# A helical minibinder against an actinomycete carrier domain

The target was a carrier domain-containing protein from Actinomycetes, and the binder was a 92-residue miniprotein.

Target sequence: MYEVLKDILVSELQVREEDVLPTATREEVGLDSLAVLELATALHERLGIEVQDYELLDAGTLADVARLIAERQPGG

Starting design: SEEELISMLSSDELREIQEYIEKVLAENADKIEERARRRLERQGIEEPDDEDIEETVKELKENIIRKLRPYLFRRLIRRKAKQEEEEEEEEQ

The starting design lay against the target along its second and third helices. Binder V24, N28, I32 and I64 gathered around target L34, while binder Y20, L68 and Y71 covered target L37. Binder R35 hydrogen-bonded to the backbone of target E12 and to Q14, and formed a salt bridge with target E38. Along the third helix, binder K67, R74, R75 and R78 paired with the target's acidic E12, E50 and D53.

All structures and outcomes here came from computer prediction, and none was measured. Mutations refer to the binder, and each mutant was built on and compared with the incumbent, the best design so far.

## N28L + R39T

N28L + R39T was expected to hurt badly. N28 had rested on target L34, and R39 had only grazed target Q14. Leucine might seem a natural partner for L34, but the mutant could not be placed reliably, leaving the loss unexplained.

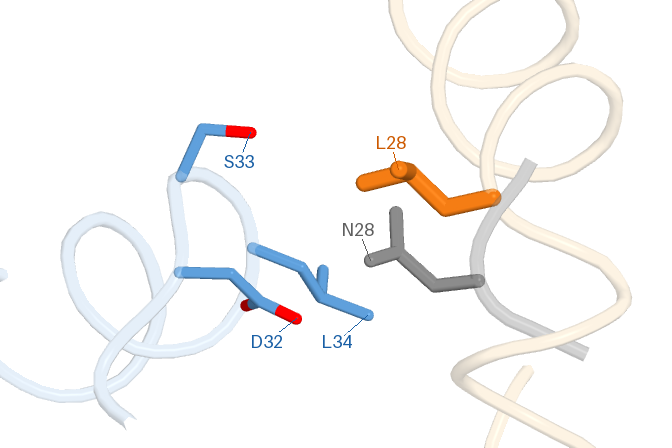
N28L near target D32, S33 and L34, with the old side chain gray, the new one orange and the target's residues blue. Dashes in these pictures mark polar contacts in a single prediction; the text goes by what most predictions agree on, which may be fewer bonds.

## N28K + K31D + R78Y

Computed binding held about level with N28K + K31D + R78Y, and the incumbent stayed. K28 took over the salt bridge from K31 to target D32, perhaps offsetting the new acid, D31, close by. Y78 gave up the bridge to target E50, which suggested that it was dispensable.

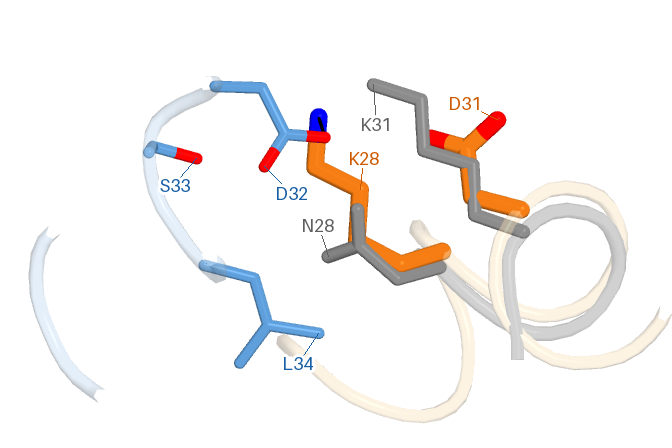
N28K and K31D with target D32, S33 and L34.

## R42Q + K67L + R78Y

With R42Q + K67L + R78Y, computed binding went down. The shorter Q42 lost the hydrogen bond to the backbone of target V10, and L67 still touched target T41 but could not pair with E12. Since R78Y had appeared in a neutral mutant, these losses were the likelier causes.

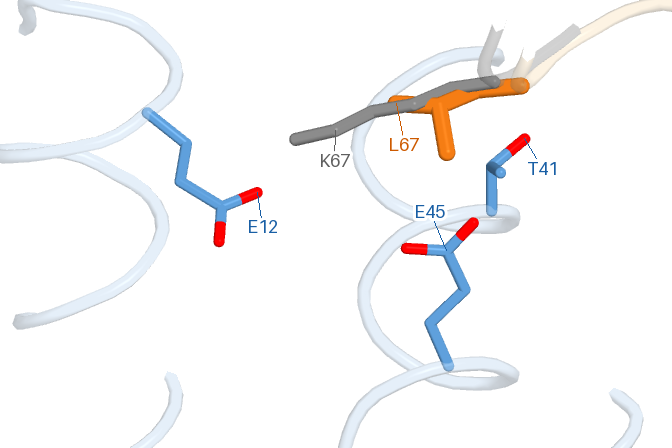
K67L with target E12, T41 and E45.

## Y71F + K82R

Y71F + K82R was expected to make little difference and was not kept. F71 covered target L37, A40 and T41 as tyrosine had, so the hydroxyl seemed unnecessary. Position 82 stayed clear of the target, while binder R74 lost its bridge to target E50.

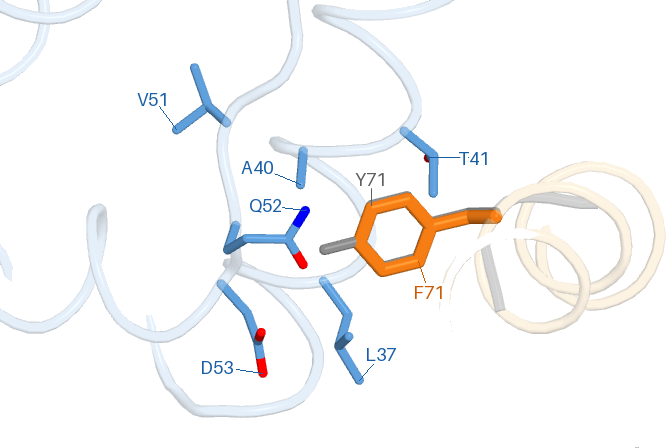
Y71F with target L37, A40, T41 and V51 to D53.

## K67R + Y71I

K67R + Y71I lowered computed binding, and no dependable pose emerged. Arginine preserved the charge that had paired with target E12, whereas isoleucine removed the ring lying across target L37, A40 and T41. The ring was the more plausible loss, though neither mutation was tested alone.

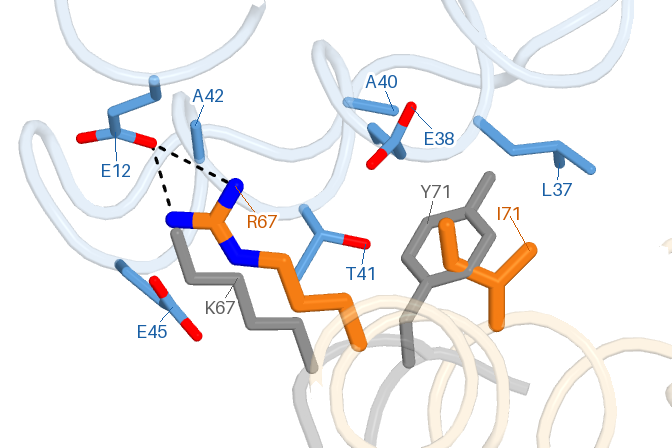
K67R and Y71I with target E12, L37, E38, A40 to A42 and E45.

## L60M + Y71H + R78M

L60M + Y71H + R78M left computed binding essentially unchanged and was set aside. The smaller ring of H71 held target A40 and T41 but not L37. M60 moved into fuller contact with target Q14, and M78 touched target E50 without a salt bridge. Gains and losses may have cancelled.

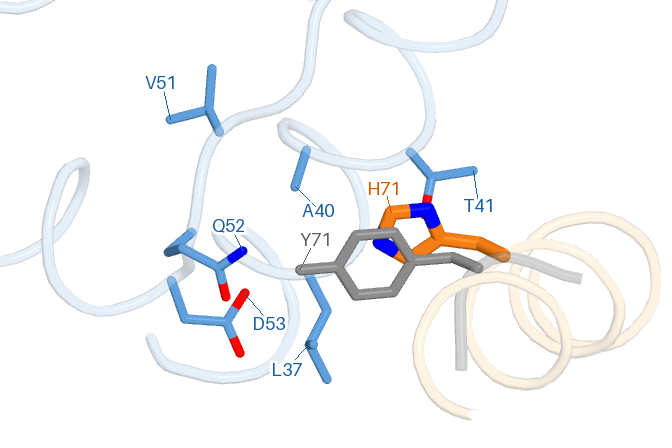
Y71H with target L37, A40, T41 and V51 to D53.

## R42P + K67A + L68M

Computed binding fell steeply with R42P + K67A + L68M, which had no trustworthy pose. The mutations removed the side chains that had bonded to target V10 and E12 and altered a leucine resting on target L37. Proline, lacking a backbone amide hydrogen, may also have disrupted the second helix.

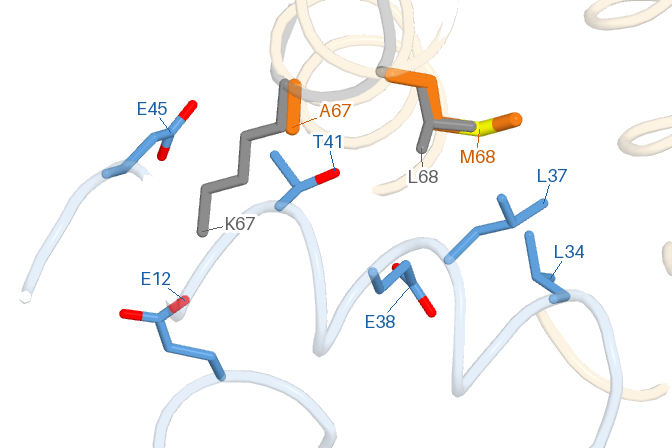
L68M and K67A with target E12, L34, L37, E38, T41 and E45.

## I32L + Y71F

I32L + Y71F was expected to help, and became the incumbent. L32 met target L34 as isoleucine had, and F71 lay on target A40 and T41. Y71F had earlier been part of a neutral pair, which hinted at I32L. Leucine favors helices more than isoleucine does, but the contacts showed no clear gain.

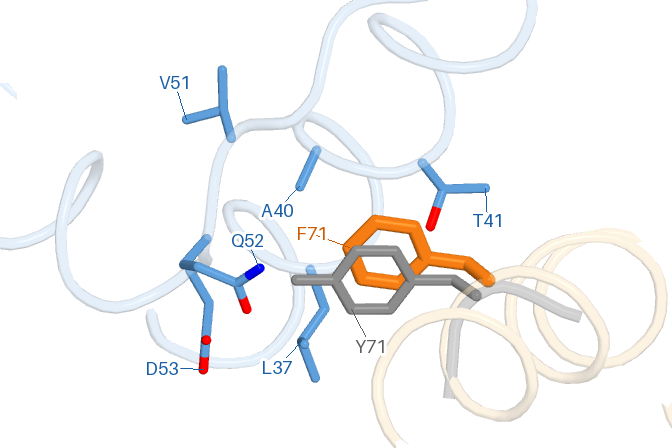
Y71F with target L37, A40, T41 and V51 to D53.

## R42E + F71L + R78K

R42E + F71L + R78K was expected to hurt. K78 kept the bridge to target E50, but L71 reached only target A40, and E42 lost the bond to target V10, as a carboxylate cannot donate to a backbone carbonyl. Binder R35 also let go of the backbone of target E12 and L13.

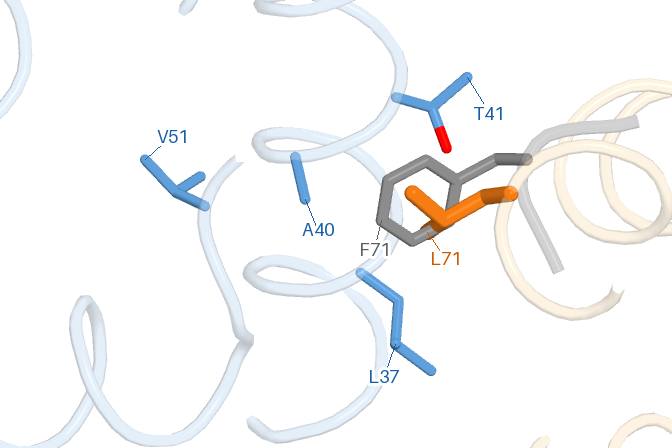
F71L with target L37, A40, T41 and V51.

## R35N + L60I + L68M

R35N + L60I + L68M sent computed binding far down and left the pose uncertain. R35 had tied target E12, L13, Q14 and E38 together, a role for which asparagine lacked the reach and charge. That probably outweighed the conservative swaps near target Q14 and L37.

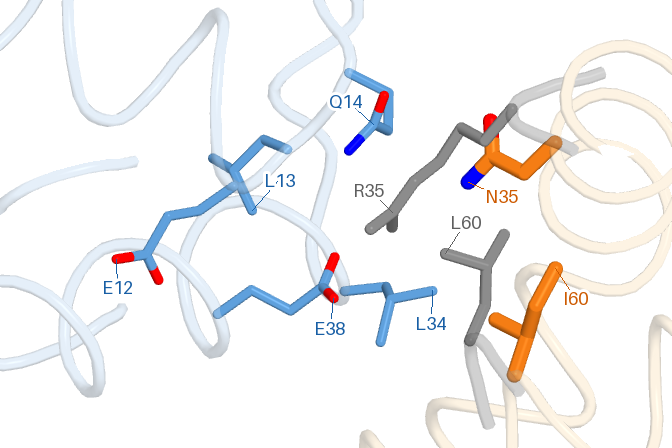
R35N and L60I with target E12, L13, Q14, L34 and E38.

## R35S + L72T

A large drop in computed binding also followed R35S + L72T, again without a reliable pose. L72 had only brushed target L37, while serine was too short to replace the R35 network. The shared loss of R35 in these two mutants strongly suggested an anchor.

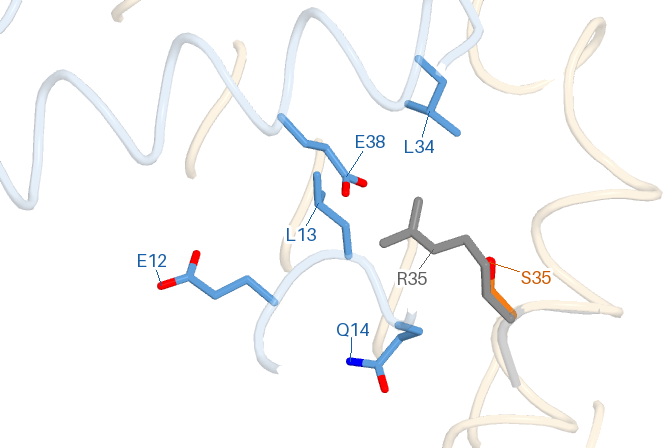
R35S with target E12, L13, Q14, L34 and E38.

## R38Q + R74H

Computed binding went down with R38Q + R74H. Q38 removed a positive charge beside target R16 but lost the hydrogen bond to the backbone of target Q14. H74 scarcely reached target H44, and binder R35 lost its backbone bonds. Any relief from repulsion apparently did not cover these costs.

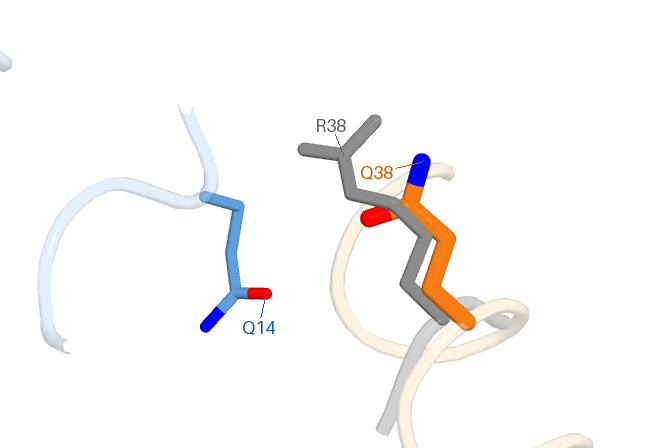
R38Q near target Q14, with the old binder laid onto the new pose.

## L32S + L68I

L32S + L68I was expected to hurt. The small, polar S32 no longer touched target L34, whereas I68 still met target L37 and added E38. Reduced cover for L34 was one possible cause, although neighboring contacts also shifted.

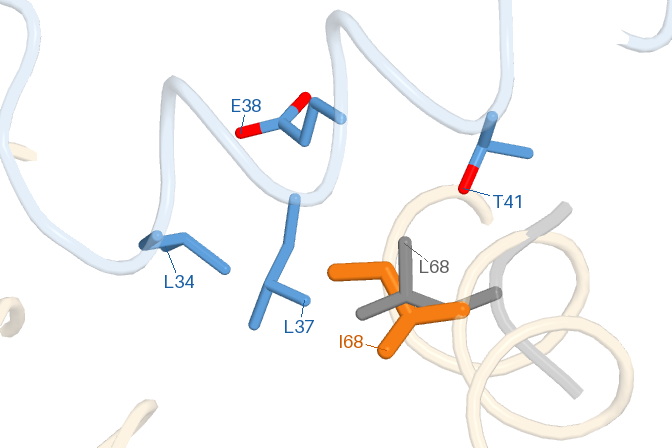
L68I with target L34, L37, E38 and T41.

## V24L + R38N + K67R

Computed binding went up with V24L + R38N + K67R, and all three mutations were carried forward. L24 stayed on target L34. Unlike glutamine, N38 shed the charge beside target R16 while keeping the bond to the Q14 backbone. R67 bridged target E45 as well as E12. Both polar changes suited the local charges, but their shares could not be separated.

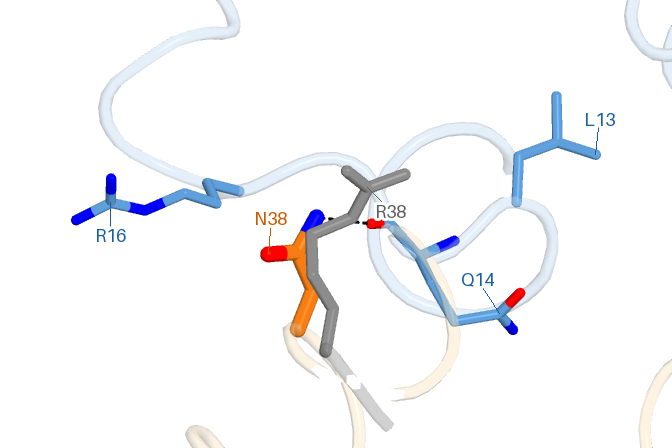
R38N with target L13, Q14 and R16.

## E2Q + E4V + A26E

E2Q + E4V + A26E was expected to help, and replaced the incumbent. None of these positions touched the target steadily, before or after, so contacts did not explain the gain. A slightly less negative binder might have suited this acidic target.

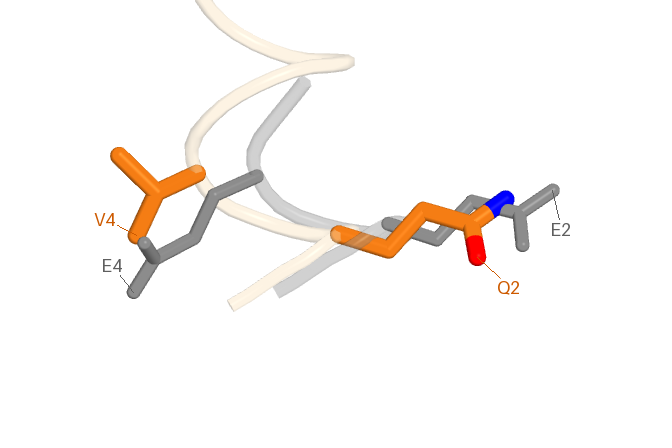
E2Q and E4V, with no target residue close enough to be drawn.

## K31G + E88A

K31G + E88A raised computed binding and was adopted. K31 had by then only skimmed target G30 and D32, and position 88 made no steady contact. In the mutant, binder N28 met target D32 and hydrogen-bonded to S33, while binder L60 settled on target Q14. Removing the lysine may have allowed a closer approach.

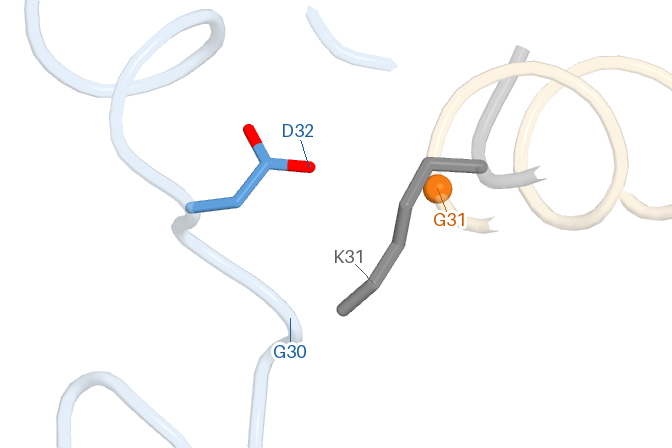
K31G with target G30 and D32.

## R39K + L68A

No real change in computed binding came from R39K + L68A, so the incumbent remained. K39 stayed marginal to target Q14. A68 lost target E38 but still touched L37, which binder L24 now also reached. A large side chain at 68 therefore seemed unnecessary.

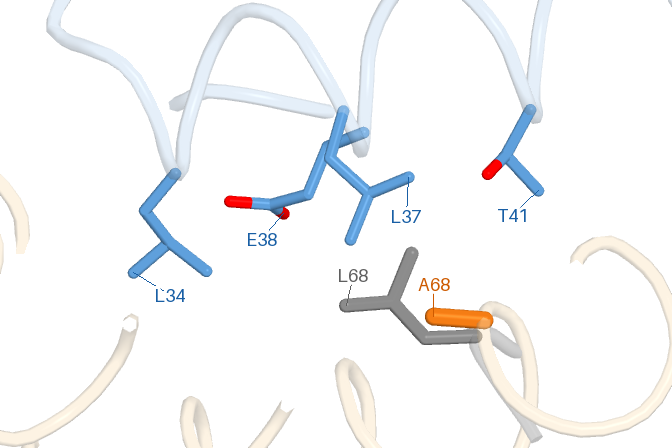
L68A with target L34, L37, E38 and T41.

## N28W + L68W + R74A

N28W + L68W + R74A was expected to hurt severely, and gave no credible pose. Tryptophans replaced the residues fitted against target D32 to L34 and against L37 and E38, while alanine removed the side chain touching target H44. Crowding was a reasonable but unconfirmed explanation.

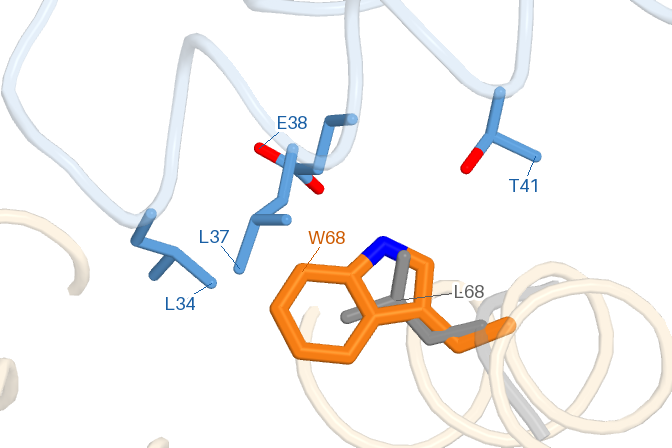
L68W with target L34, L37, E38 and T41.

## G31H + I64Y + R67H

Computed binding dropped sharply with G31H + I64Y + R67H, despite new contacts. H31 hydrogen-bonded to target D32, and Y64 extended to target L13. H67, however, traded the bridges to target E12 and E45 for a hydrogen bond to E38. Binder R35 shifted from target L13 and Q14 toward G30 and D32, possibly displaced by the tyrosine.

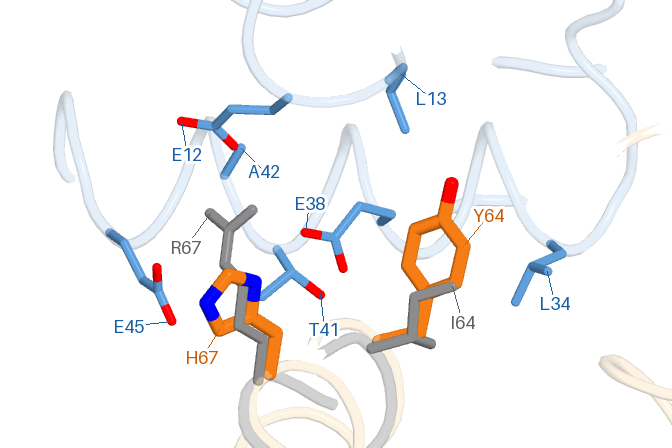
R67H and I64Y with target E12, L13, L34, E38, T41, A42 and E45.

## The final design and what the target wants

The best design was the incumbent established by K31G + E88A. It also carried E2Q, E4V, V24L, A26E, I32L, R38N, K67R and Y71F. Its interface was confidently modelled, and its computed binding was far above that of the start.

Final design: SQEVLISMLSSDELREIQEYIEKLLEENADGLEERARNRLERQGIEEPDDEDIEETVKELKENIIRRLRPFLFRRLIRRKAKQEEEEAEEEQ

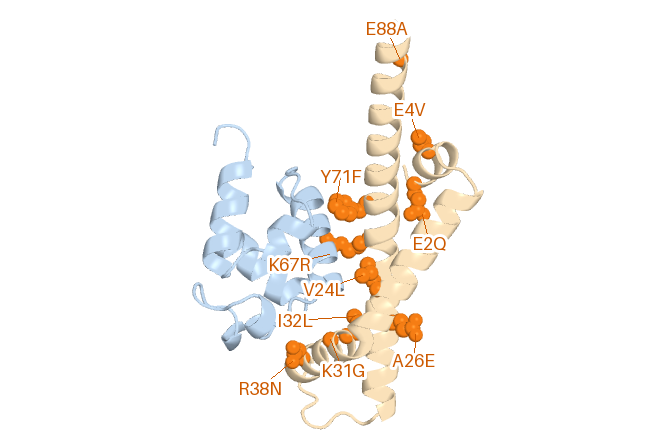
The final complex, with the target pale blue, the binder pale orange and the side chains that differ from the start as orange spheres.

The predictions favored a nonpolar center, with binder L25, L32 and I64 around target L34, binder L68 and L72 on target L37, and an aromatic ring at 71 across target A40 and T41. Around it they favored arginine at 35 for target L13, Q14 and E38, arginine at 42 for the V10 backbone, and a positive side chain at 67, where arginine reached target E12 and E45. Neutral asparagine at 38 fitted beside target R16, and small residues at 28 and 31 sat well by target D32 and S33. The charge at 78 appeared optional.

Because mutations came in groups, the warnings were inferences. The predictions argued against replacing R35 or R42, removing the charge at 67, exchanging the ring at 71 for an aliphatic side chain, and forcing large aromatics into 28, 64 or 68.